# Nanobody mutants against an Oomycota diphosphoinositol-polyphosphate diphosphatase

Target, a diphosphoinositol-polyphosphate diphosphatase from Oomycota: MSSYEKTLIPPLNFSMVDAGVYRSGYPNKKNHSFLRQLGLRSILYLCHQPLRADNLLFFQENGIQIFHCPIDGNKEPFIGIDPEAMAGALRHLLDPSNHPILVHCTKGTHRTGCVIGCYRKIQYWSLTSIIDEYCRFAGPRMRLLDQQFIEFFS

Starting nanobody, numbered straight along the chain: QVQLQESGGGLVQAGGSLRLSCAASGRTSSLNIIGWFRQAPGKEREFVTAINWGNDNTNYADSVKGRFTISRDNAKNTAYLQMNSLKPEDTAVYYCAGFAFRAGSPTYIYVYWGQGTQVTVSS

Computed backbone of the complex, before any changes:
């Protein structure tokens, strides 16, 4: 008897950062079966807009804690990422009791990339390796201000 | 503590319309979102639509976009689901759900459910 293969659809730009640390863009209903298999304890949500009701119900029904830590994107000339907001997000990400954790924003590139970049800096990765990872997800839409933020984050 | 009561369900011919109501009572000031979900026999419950209570932002499942409209009457603490161009596959028990959450880290979410109202669309 041939085995039945279920198609599980990950969210946009999904990747494993470390064991128990994941990143992505904003999930939708078709991603819920995939996310359930990760056994998430929490999510770290970086957008200002409230989570939509279908995701809220999914997280609540699966016992997934929500850390809502809005971070403004780096925008010229007057808006940059608030370092205190970044530090707050990182405290949740670095706490192993919150793992498995999913870090996500709209597309999973810029704000998520900055959070993961700063996380790698805490792990003592070289700046070259950190920027390579950021650019792998941001692609042609990479931002110099994001790279500068990561470089000077302490 | 929030109680939700649906009304307006019934039998309608394909292509017809129905309007569902969800009246909220109790500590309604704690509600952040009112949404509609539906469940057909033998199927999983699915999301239909929701409205953010504070700013009237709405979202819709792809299967109902352009046919269903959610709205609210703040004075009556009531959300409405206008269902147009109904199809037999819209047949289900429709549930109103209220989402209350307390700001904090982590955010706590409470979901309140109505009893459900049957919508049957005949061909």
């Amino acid at each position: 008897m041939s085995s039945y293969e279920k198609t599980l659809i990950p969210p946009l730009n999904f990747s494993m950062v470390d064991a128990g640390v994941y990143r992505s863009g904003y999930p939708n209903k078709k991603n819920h079966s995939f996310l359930r298999q990760l056994g998430l304890r929490s999510i770290l949500y970086l957008c200002h807009q409230p989570l939509r009701a279908d995701n809220l119900l999914f997280f609540q029904e699966n016992g997934i804690q929500i850390f809502h830590c809005p971070i403004d994107g780096n925008k010229e000339p007057f808006i940059g990422i608030d370092p205190e907001a970044m530090a707050g997000a990182l405290r949740h990400l670095l706490d192993p009791s919150n793992h498995p954790i999913l870090v996500h924003c709209t597309k999973g590139t810029h704000r998520t990339g900055c959070v993961i970049g700063c996380y790698r800096k805490i792990q003592y990765w070289s700046l070259t390796s950190i920027i390579d990872e950021y650019c792998r997800f941001a692609g042609p839409r990479m931002r110099l201000l994001d790279q500068q933020f990561i470089e000077f984050f302490s | 503590q929030v109680q939700l009561q649906e009304s307006g369900g019934g039998l309608v011919q394909a292509g017809g319309s129905l309007r569902l109501s969800c009246a909220a009572s109790g500590r309604t000031s704690s509600l952040n979102i009112i949404g509609w979900f539906r469940q057909a026999p033998g199927k999983e419950r699915e999301f239909v639509t929701a409205i953010n209570w504070g700013n009237d932002n709405t979202n819709y499942a792809d299967s109902v976009k352009g046919r269903f409209t959610i709205s609210r009457d703040n004075a009556k603490n009531t959300a409405y689901l206008q269902m147009n161009s109904l199809k037999p596959e819209d047949t289900a028990v429709y549930y109103c759900a209220g989402f209350a959450f307390r700001a904090g880290s982590p955010t706590y979410i409470y979901v309140y459910w109505g009893q459900g109202t049957q919508v049957t669309v005949s061909s």

Everything reported here, structures and outcomes alike, was computed by a model; nothing was measured at the bench.

## F101->Y, Y108->R, I109->P

All three swaps sat in the binder's CDR3. In the starting design, F101 and Y108 had no steady contact with the target, while I109 packed on L56 and Q60 of a target helix and on I66 of a neighboring strand.

Carrying these three swaps, the binder was predicted to attach to the target more firmly, so the mutant became the template. Y101 now packed on the target's P50, L51, L56 and H68, and its side chain hydrogen-bonded to the backbone of L51. The R108 side chain hydrogen-bonded to the backbone of G63, and P109 kept all of I109's contacts. Elsewhere, S105 lost a hydrogen bond to H92 and P106 lost its packing on Q65. The new contacts at 101 and 108 probably outweighed those losses, though the swaps were not separated here.

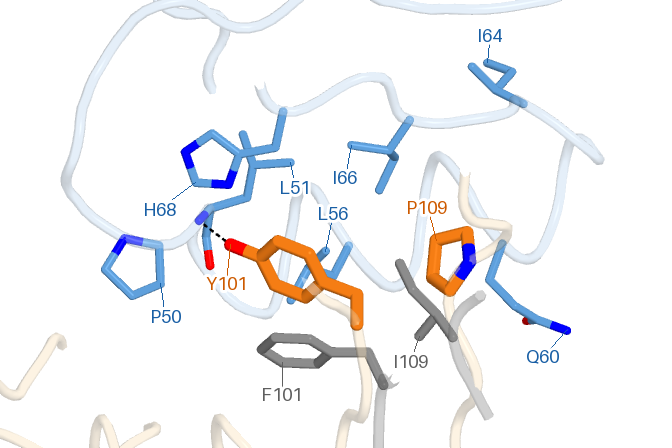
Close-up of F101->Y and I109->P, with the old side chains in gray, the new ones in orange and target residues P50, L51, L56, Q60, I64, I66 and H68 in blue. These views use one predicted model apiece and draw its polar contacts as dashes; the text goes by what most predictions agree on, which may be fewer bonds.

## Y101->H, G104->S, R108->E

These CDR3 swaps replaced three residues that all touched the target. Y101 held the P50, L51, L56 and H68 pocket, G104 paired backbone to backbone with strand residue H68, and the R108 side chain bonded to the backbone of G63.

With the three swaps applied, binding was predicted to go sharply down, and the template stayed as it was. The model could not place this mutant on the target with any confidence, so there were no new contacts to read. R108->E reversed a charge and Y101->H removed a phenol, but this mutant alone could not say which swap did the harm.

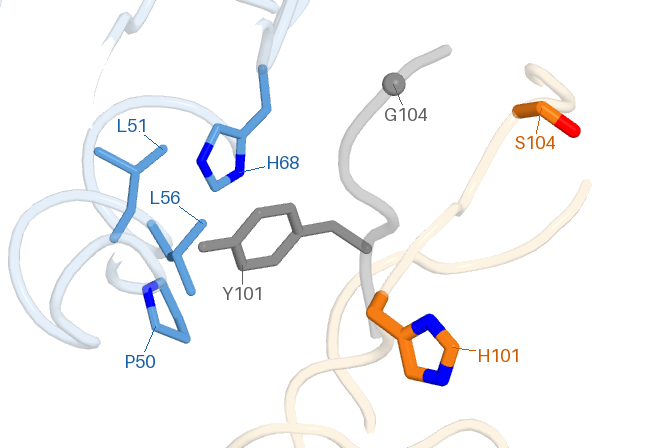
Close-up of Y101->H and G104->S, laid onto the earlier design's pose, with target residues P50, L51, L56 and H68.

## F99->Y, R102->E, R108->L

F99, in CDR3, packed on A53, L56 and L57, a greasy stretch of target helix. R102 had no steady contact, and R108 still held the backbone of G63.

The binder with these swaps was expected to bind the target far less avidly than the template, which was kept. No reliable pose came out. One likely contributor was L108, whose side chain cannot hydrogen-bond to G63; the shares of Y99 and E102 stayed unknown.

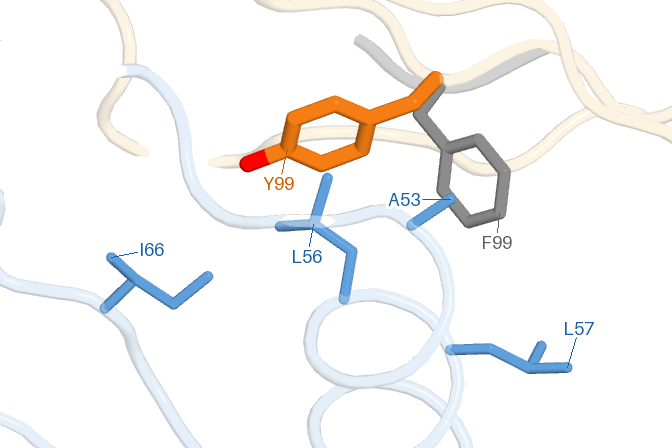
Close-up of F99->Y, laid onto the earlier design's pose, with target residues A53, L56, L57 and I66.

## I33->M, N59->L, P106->Q

This mutant spread its swaps over three loops. I33 in CDR1 lightly touched P50, L51, A53 and L56; N59 in CDR2 lightly touched R52; and P106 in CDR3 packed on F67 of the target strand.

Carrying the trio, the binder was predicted to attach to the target much less firmly, and the template did not change. Its docking could not be trusted, so the new side chains had no contacts to compare. Q106 put a polar amide where proline had met F67, which may have hurt, but the two light contacts were altered as well.

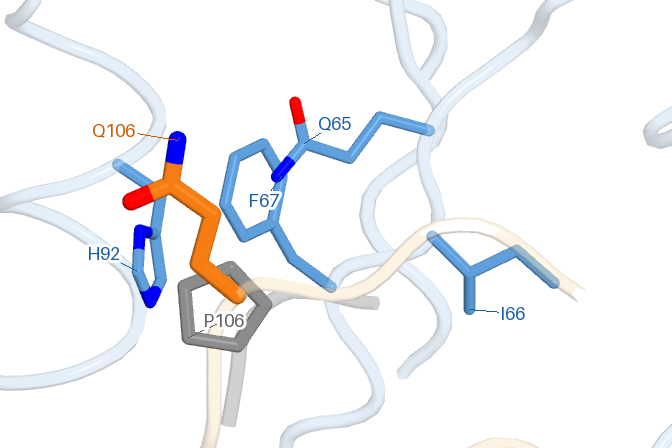
Close-up of P106->Q, with target residues Q65, I66, F67 and H92.

## P106->Q, T107->Y, P109->L

Three nearby CDR3 residues changed here. P106 packed on F67, T107 paired backbone to backbone with I66, and P109 packed on L56, Q60 and I66.

With these swaps in place, binding was predicted to drop steeply, and the template stood. Again the model settled on no dependable arrangement. The old contacts did not explain the size of the drop: leucine is nonpolar, like proline, and a tyrosine can still pair through its backbone.

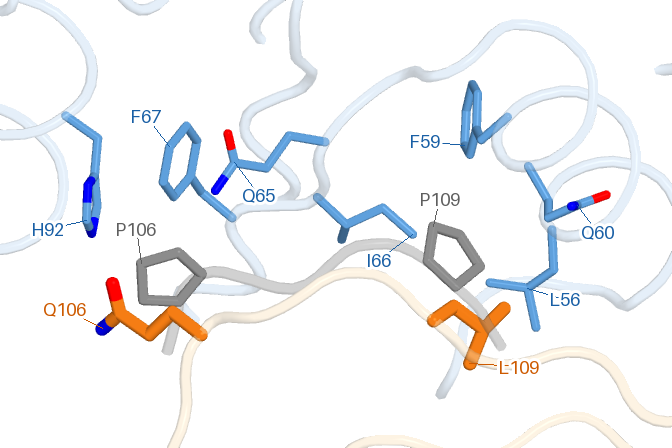
Close-up of P106->Q and P109->L, laid onto the earlier design's pose, with target residues L56, F59, Q60, Q65, I66, F67 and H92.

## Y101->F

This single swap removed only the hydroxyl of Y101, the CDR3 residue that packed on P50, L51, L56 and H68 and whose side chain hydrogen-bonded to the backbone of L51.

The binder with Y101->F was expected to bind the target far less avidly than the template, which was retained. No confident placement was found. Phenylalanine keeps the aromatic ring but cannot make the hydrogen bond to L51, so that lost bond was the likeliest reason.

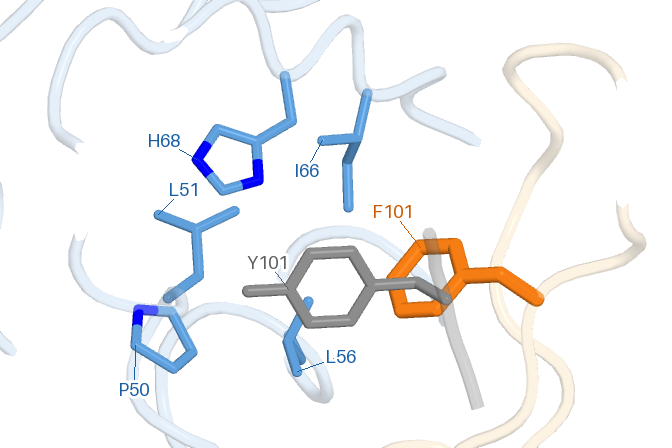
Close-up of Y101->F, with target residues P50, L51, L56, I66 and H68.

## F99->R, Y101->F, P106->L, P109->I

Four CDR3 contacts were altered together: F99 on A53, L56 and L57; Y101 at the P50, L51, L56 and H68 pocket; P106 on F67; and P109 on L56, Q60 and I66.

Carrying all four, the binder was predicted to attach to the target much less firmly, and the template remained. The pose was too uncertain to interpret. Y101->F had already been predicted to be very costly alone, and R99 would also bring a positive charge to a nonpolar patch, so this mutant said little about L106 or I109.

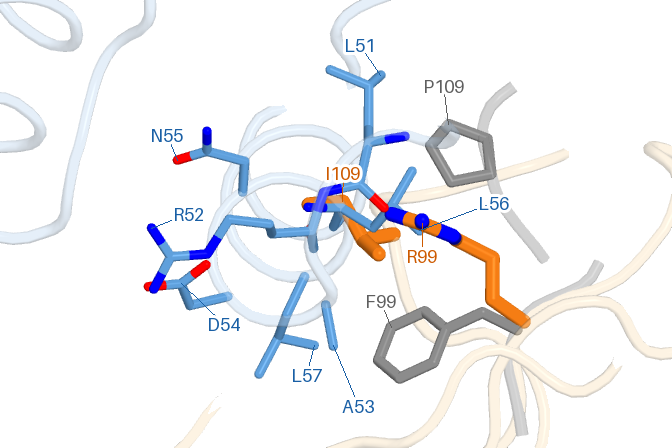
Close-up of F99->R and P109->I, laid onto the earlier design's pose, with target residues L51, R52, A53, D54, N55, L56 and L57.

## Y101->H

Here Y101 was swapped for histidine with nothing else changed. The tyrosine still packed on P50, L51, L56 and H68 and bonded to the backbone of L51.

With Y101->H applied, binding was predicted to go far down, so the template was kept. The model offered no pose worth reading. Histidine is aromatic and can hydrogen-bond, but it is smaller than tyrosine and probably could not fill the same space while reaching L51.

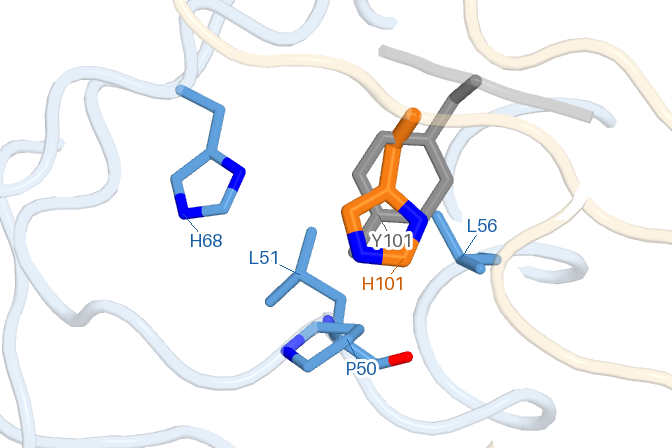
Close-up of Y101->H, with target residues P50, L51, L56 and H68.

## N52->T, W53->L, Y101->F, S105->G

Two CDR2 swaps joined two in CDR3. N52 lightly touched P50, W53 had no steady contact, Y101 held its usual pocket, and S105 lightly touched I66 and H68.

The binder with these four swaps was expected to bind the target far less avidly than the template, which was not replaced. This time there was a pose to inspect. T52 still lightly touched P50, L53 touched nothing steadily, and G105 kept only a light touch on I66. F101 packed on L56 alone, without the bond to L51. That loss was the likely main cause, in keeping with the single Y101->F mutant.

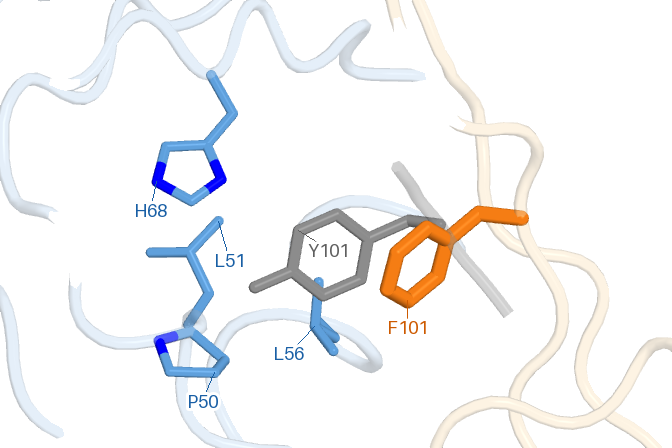
Close-up of Y101->F, with target residues P50, L51, L56 and H68.

## R108->A

This swap tested R108 by itself. In the template, its side chain hydrogen-bonded to the backbone of G63 in the target.

Carrying R108->A, the binder was predicted to attach to the target less firmly, and the template stayed. A108 only lightly touched I64 and Q65. Alanine's methyl group cannot hydrogen-bond, which plausibly accounted for the decline.

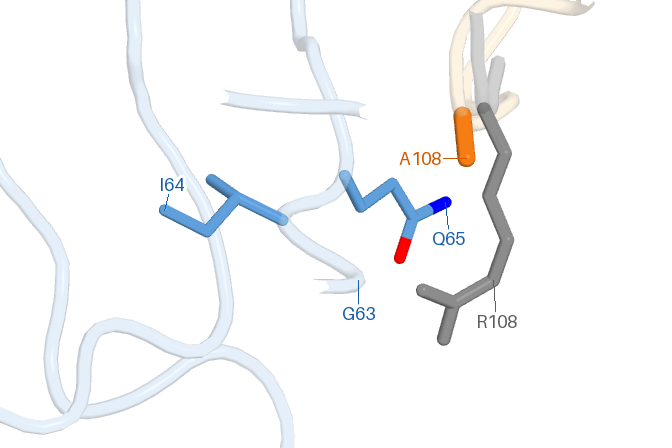
Close-up of R108->A, with target residues G63, I64 and Q65.

## P106->G

P106 packed on F67 of the target strand. The swap to glycine removed its side chain.

With P106->G applied, binding was predicted to go up, and this mutant became the new template. G106 itself only lightly touched Q65, I66 and F67, but I33 now packed on P50 and P109 on F59. Glycine is more flexible than proline, so the loop may have settled better against the target.

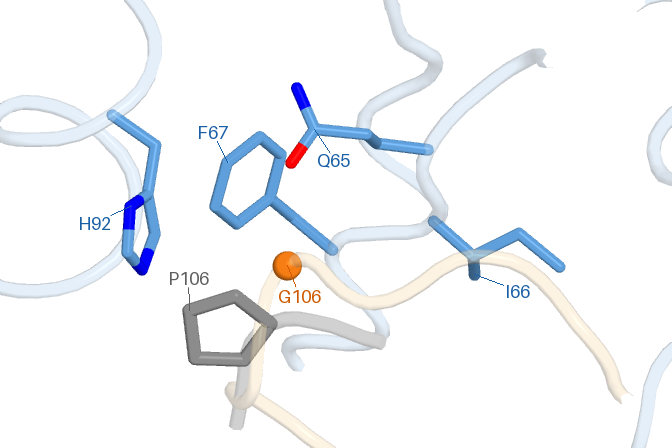
Close-up of P106->G, with target residues Q65, I66, F67 and H92.

## N52->I, A103->I, S105->G, T107->S

In the updated template, N52 packed on P50, A103 packed on H68, S105 lightly touched I66 and F67, and T107 paired backbone to backbone with I66.

The binder with these four swaps was expected to bind the target more avidly than the template, and it took over that role. I52 stayed on P50, I103 packed on both H68 and P70, G105 gained a backbone-to-backbone hydrogen bond with H68, and S107 kept the pairing with I66. R108 lost its packing on G63. The larger nonpolar side chain at 103 probably helped, but the four swaps were never tested apart.

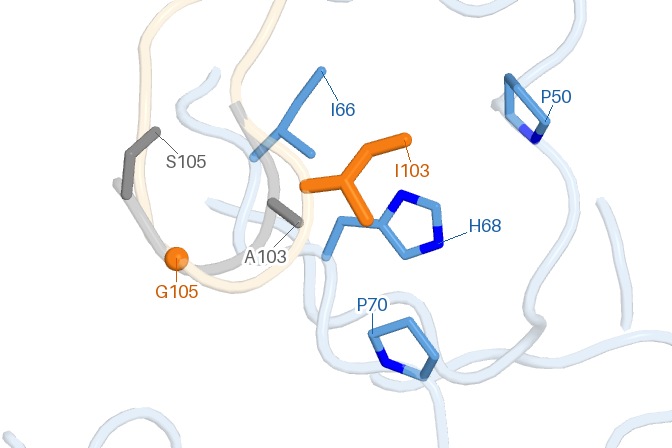
Close-up of A103->I and S105->G, with target residues P50, I66, H68 and P70.

## Y101->H, on the updated template

The histidine swap was repeated in the new background. There, Y101 packed on L51, L56, I66 and H68, and hydrogen-bonded to H68 as well as to the backbone of L51.

Carrying Y101->H, the binder was predicted to attach to the target much less firmly, and the template was unchanged. H101 packed only on L56, and G105 lost its backbone bond with H68. Both of the tyrosine's hydrogen bonds were gone, which was the likely reason.

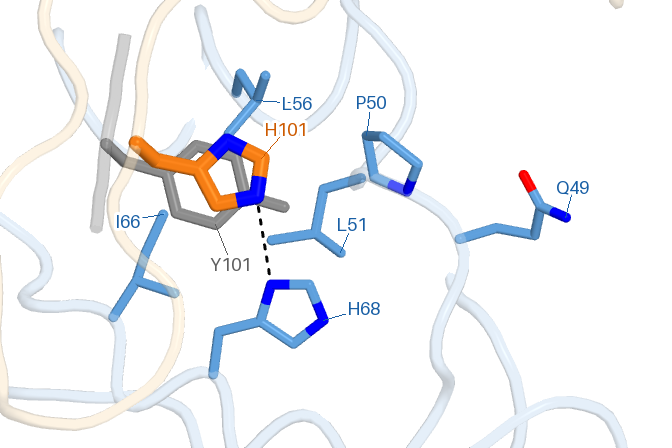
Close-up of Y101->H, with target residues Q49, P50, L51, L56, I66 and H68.

## G54->S, D56->G, N57->S

These three CDR2 residues had no steady contact with the target.

With the swaps applied, binding was predicted to stay about flat, and the template was kept. The new residues also made no steady contact, although I33 lost its packing on P50. Positions this far from the target probably had little direct say in binding.

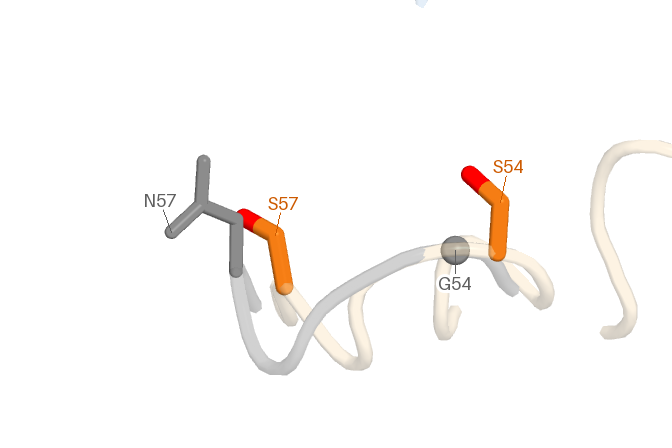
Close-up of G54->S and N57->S, where no target residue is close enough to be drawn.

## G54->S

This was the serine swap at CDR2 position 54 alone, again at a residue without steady target contact.

The binder with G54->S was expected to bind the target about as avidly as the template, which stayed in place. S54 touched nothing steadily either, in line with a position outside the interface.

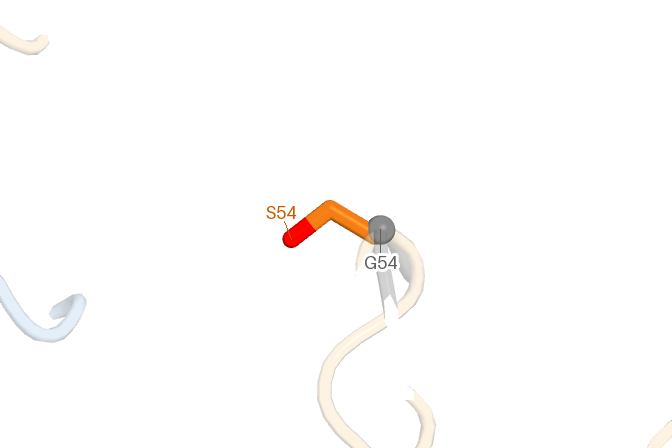
Close-up of G54->S, where no target residue is close enough to be drawn.

## A50->Y, F99->M, P109->D

A50 in CDR2 lightly touched A53. In CDR3, F99 packed on A53, L56 and L57, and P109 packed on F59, Q60 and I66.

Carrying these swaps, the binder was predicted to attach to the target much less firmly, and the template held. Y50 packed on A53, but M99 lost L57 and D109 only lightly touched Q60. R108 gained packing on Q65 and the V111 backbone a hydrogen bond to Q60, while G105 lost its bond with H68. A charged aspartate probably suited F59 and I66 poorly, though M99 may have shared the blame.

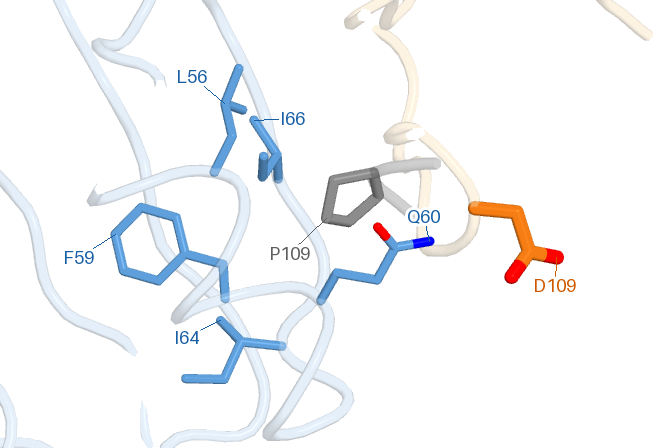
Close-up of P109->D, with target residues L56, F59, Q60, I64 and I66.

## The final design

The best design was the P106->G mutant with N52->I, A103->I, S105->G and T107->S added. It was predicted to bind far better than the starting nanobody, with moderate confidence in its interface: QVQLQESGGGLVQAGGSLRLSCAASGRTSSLNIIGWFRQAPGKEREFVTAIIWGNDNTNYADSVKGRFTISRDNAKNTAYLQMNSLKPEDTAVYYCAGFAYRIGGGSRPYVYWGQGTQVTVSS

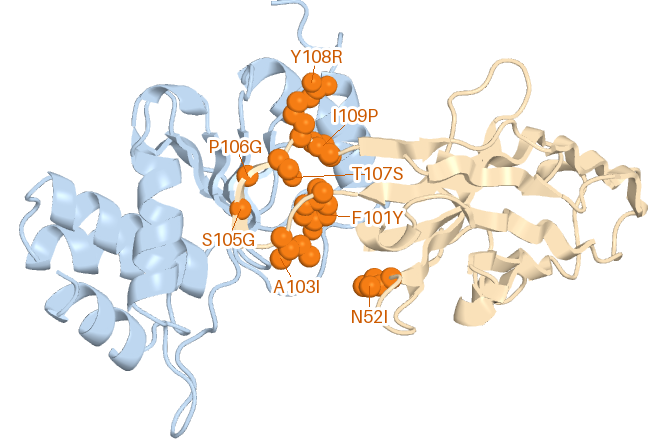
The whole final complex, with the target in pale blue, the binder in pale orange and the side chains that differ from the start as orange spheres.

## What this target wants from a binder

The predictions favor a CDR3 that lies along target strand residues I66 to H68 and reaches the helix from A53 to E61.

Position 101 gave the clearest lesson: it wants tyrosine, with both its ring and its hydroxyl. Phenylalanine and histidine were each predicted to be much worse even as single swaps.

Position 99 seems to want phenylalanine against A53, L56 and L57. Tyrosine, arginine and methionine all appeared in losing mutants, but never alone. Position 109 favors a compact nonpolar residue, and proline served well; leucine, isoleucine and aspartate lost only in company, so the case against each is unproven.

Glycine at 106 was favored over proline in a direct comparison. Arginine at 108 was favored over alanine, although its hold on G63 faded in the final design. Isoleucine at 52 and 103 suits P50, H68 and P70, while 104, 105 and 107 serve through backbone pairing with H68 and I66, so small residues fit there.

In the framework, R45 forms a salt bridge with the target's E61, and F37, F47 and W113 add nonpolar packing. None of these was varied, so keeping them is the cautious choice. Position 54 can change freely by these predictions, and 56 and 57 probably can too. The main things to avoid are losing the hydroxyl at 101 and, more tentatively, placing charge at 99 or 109.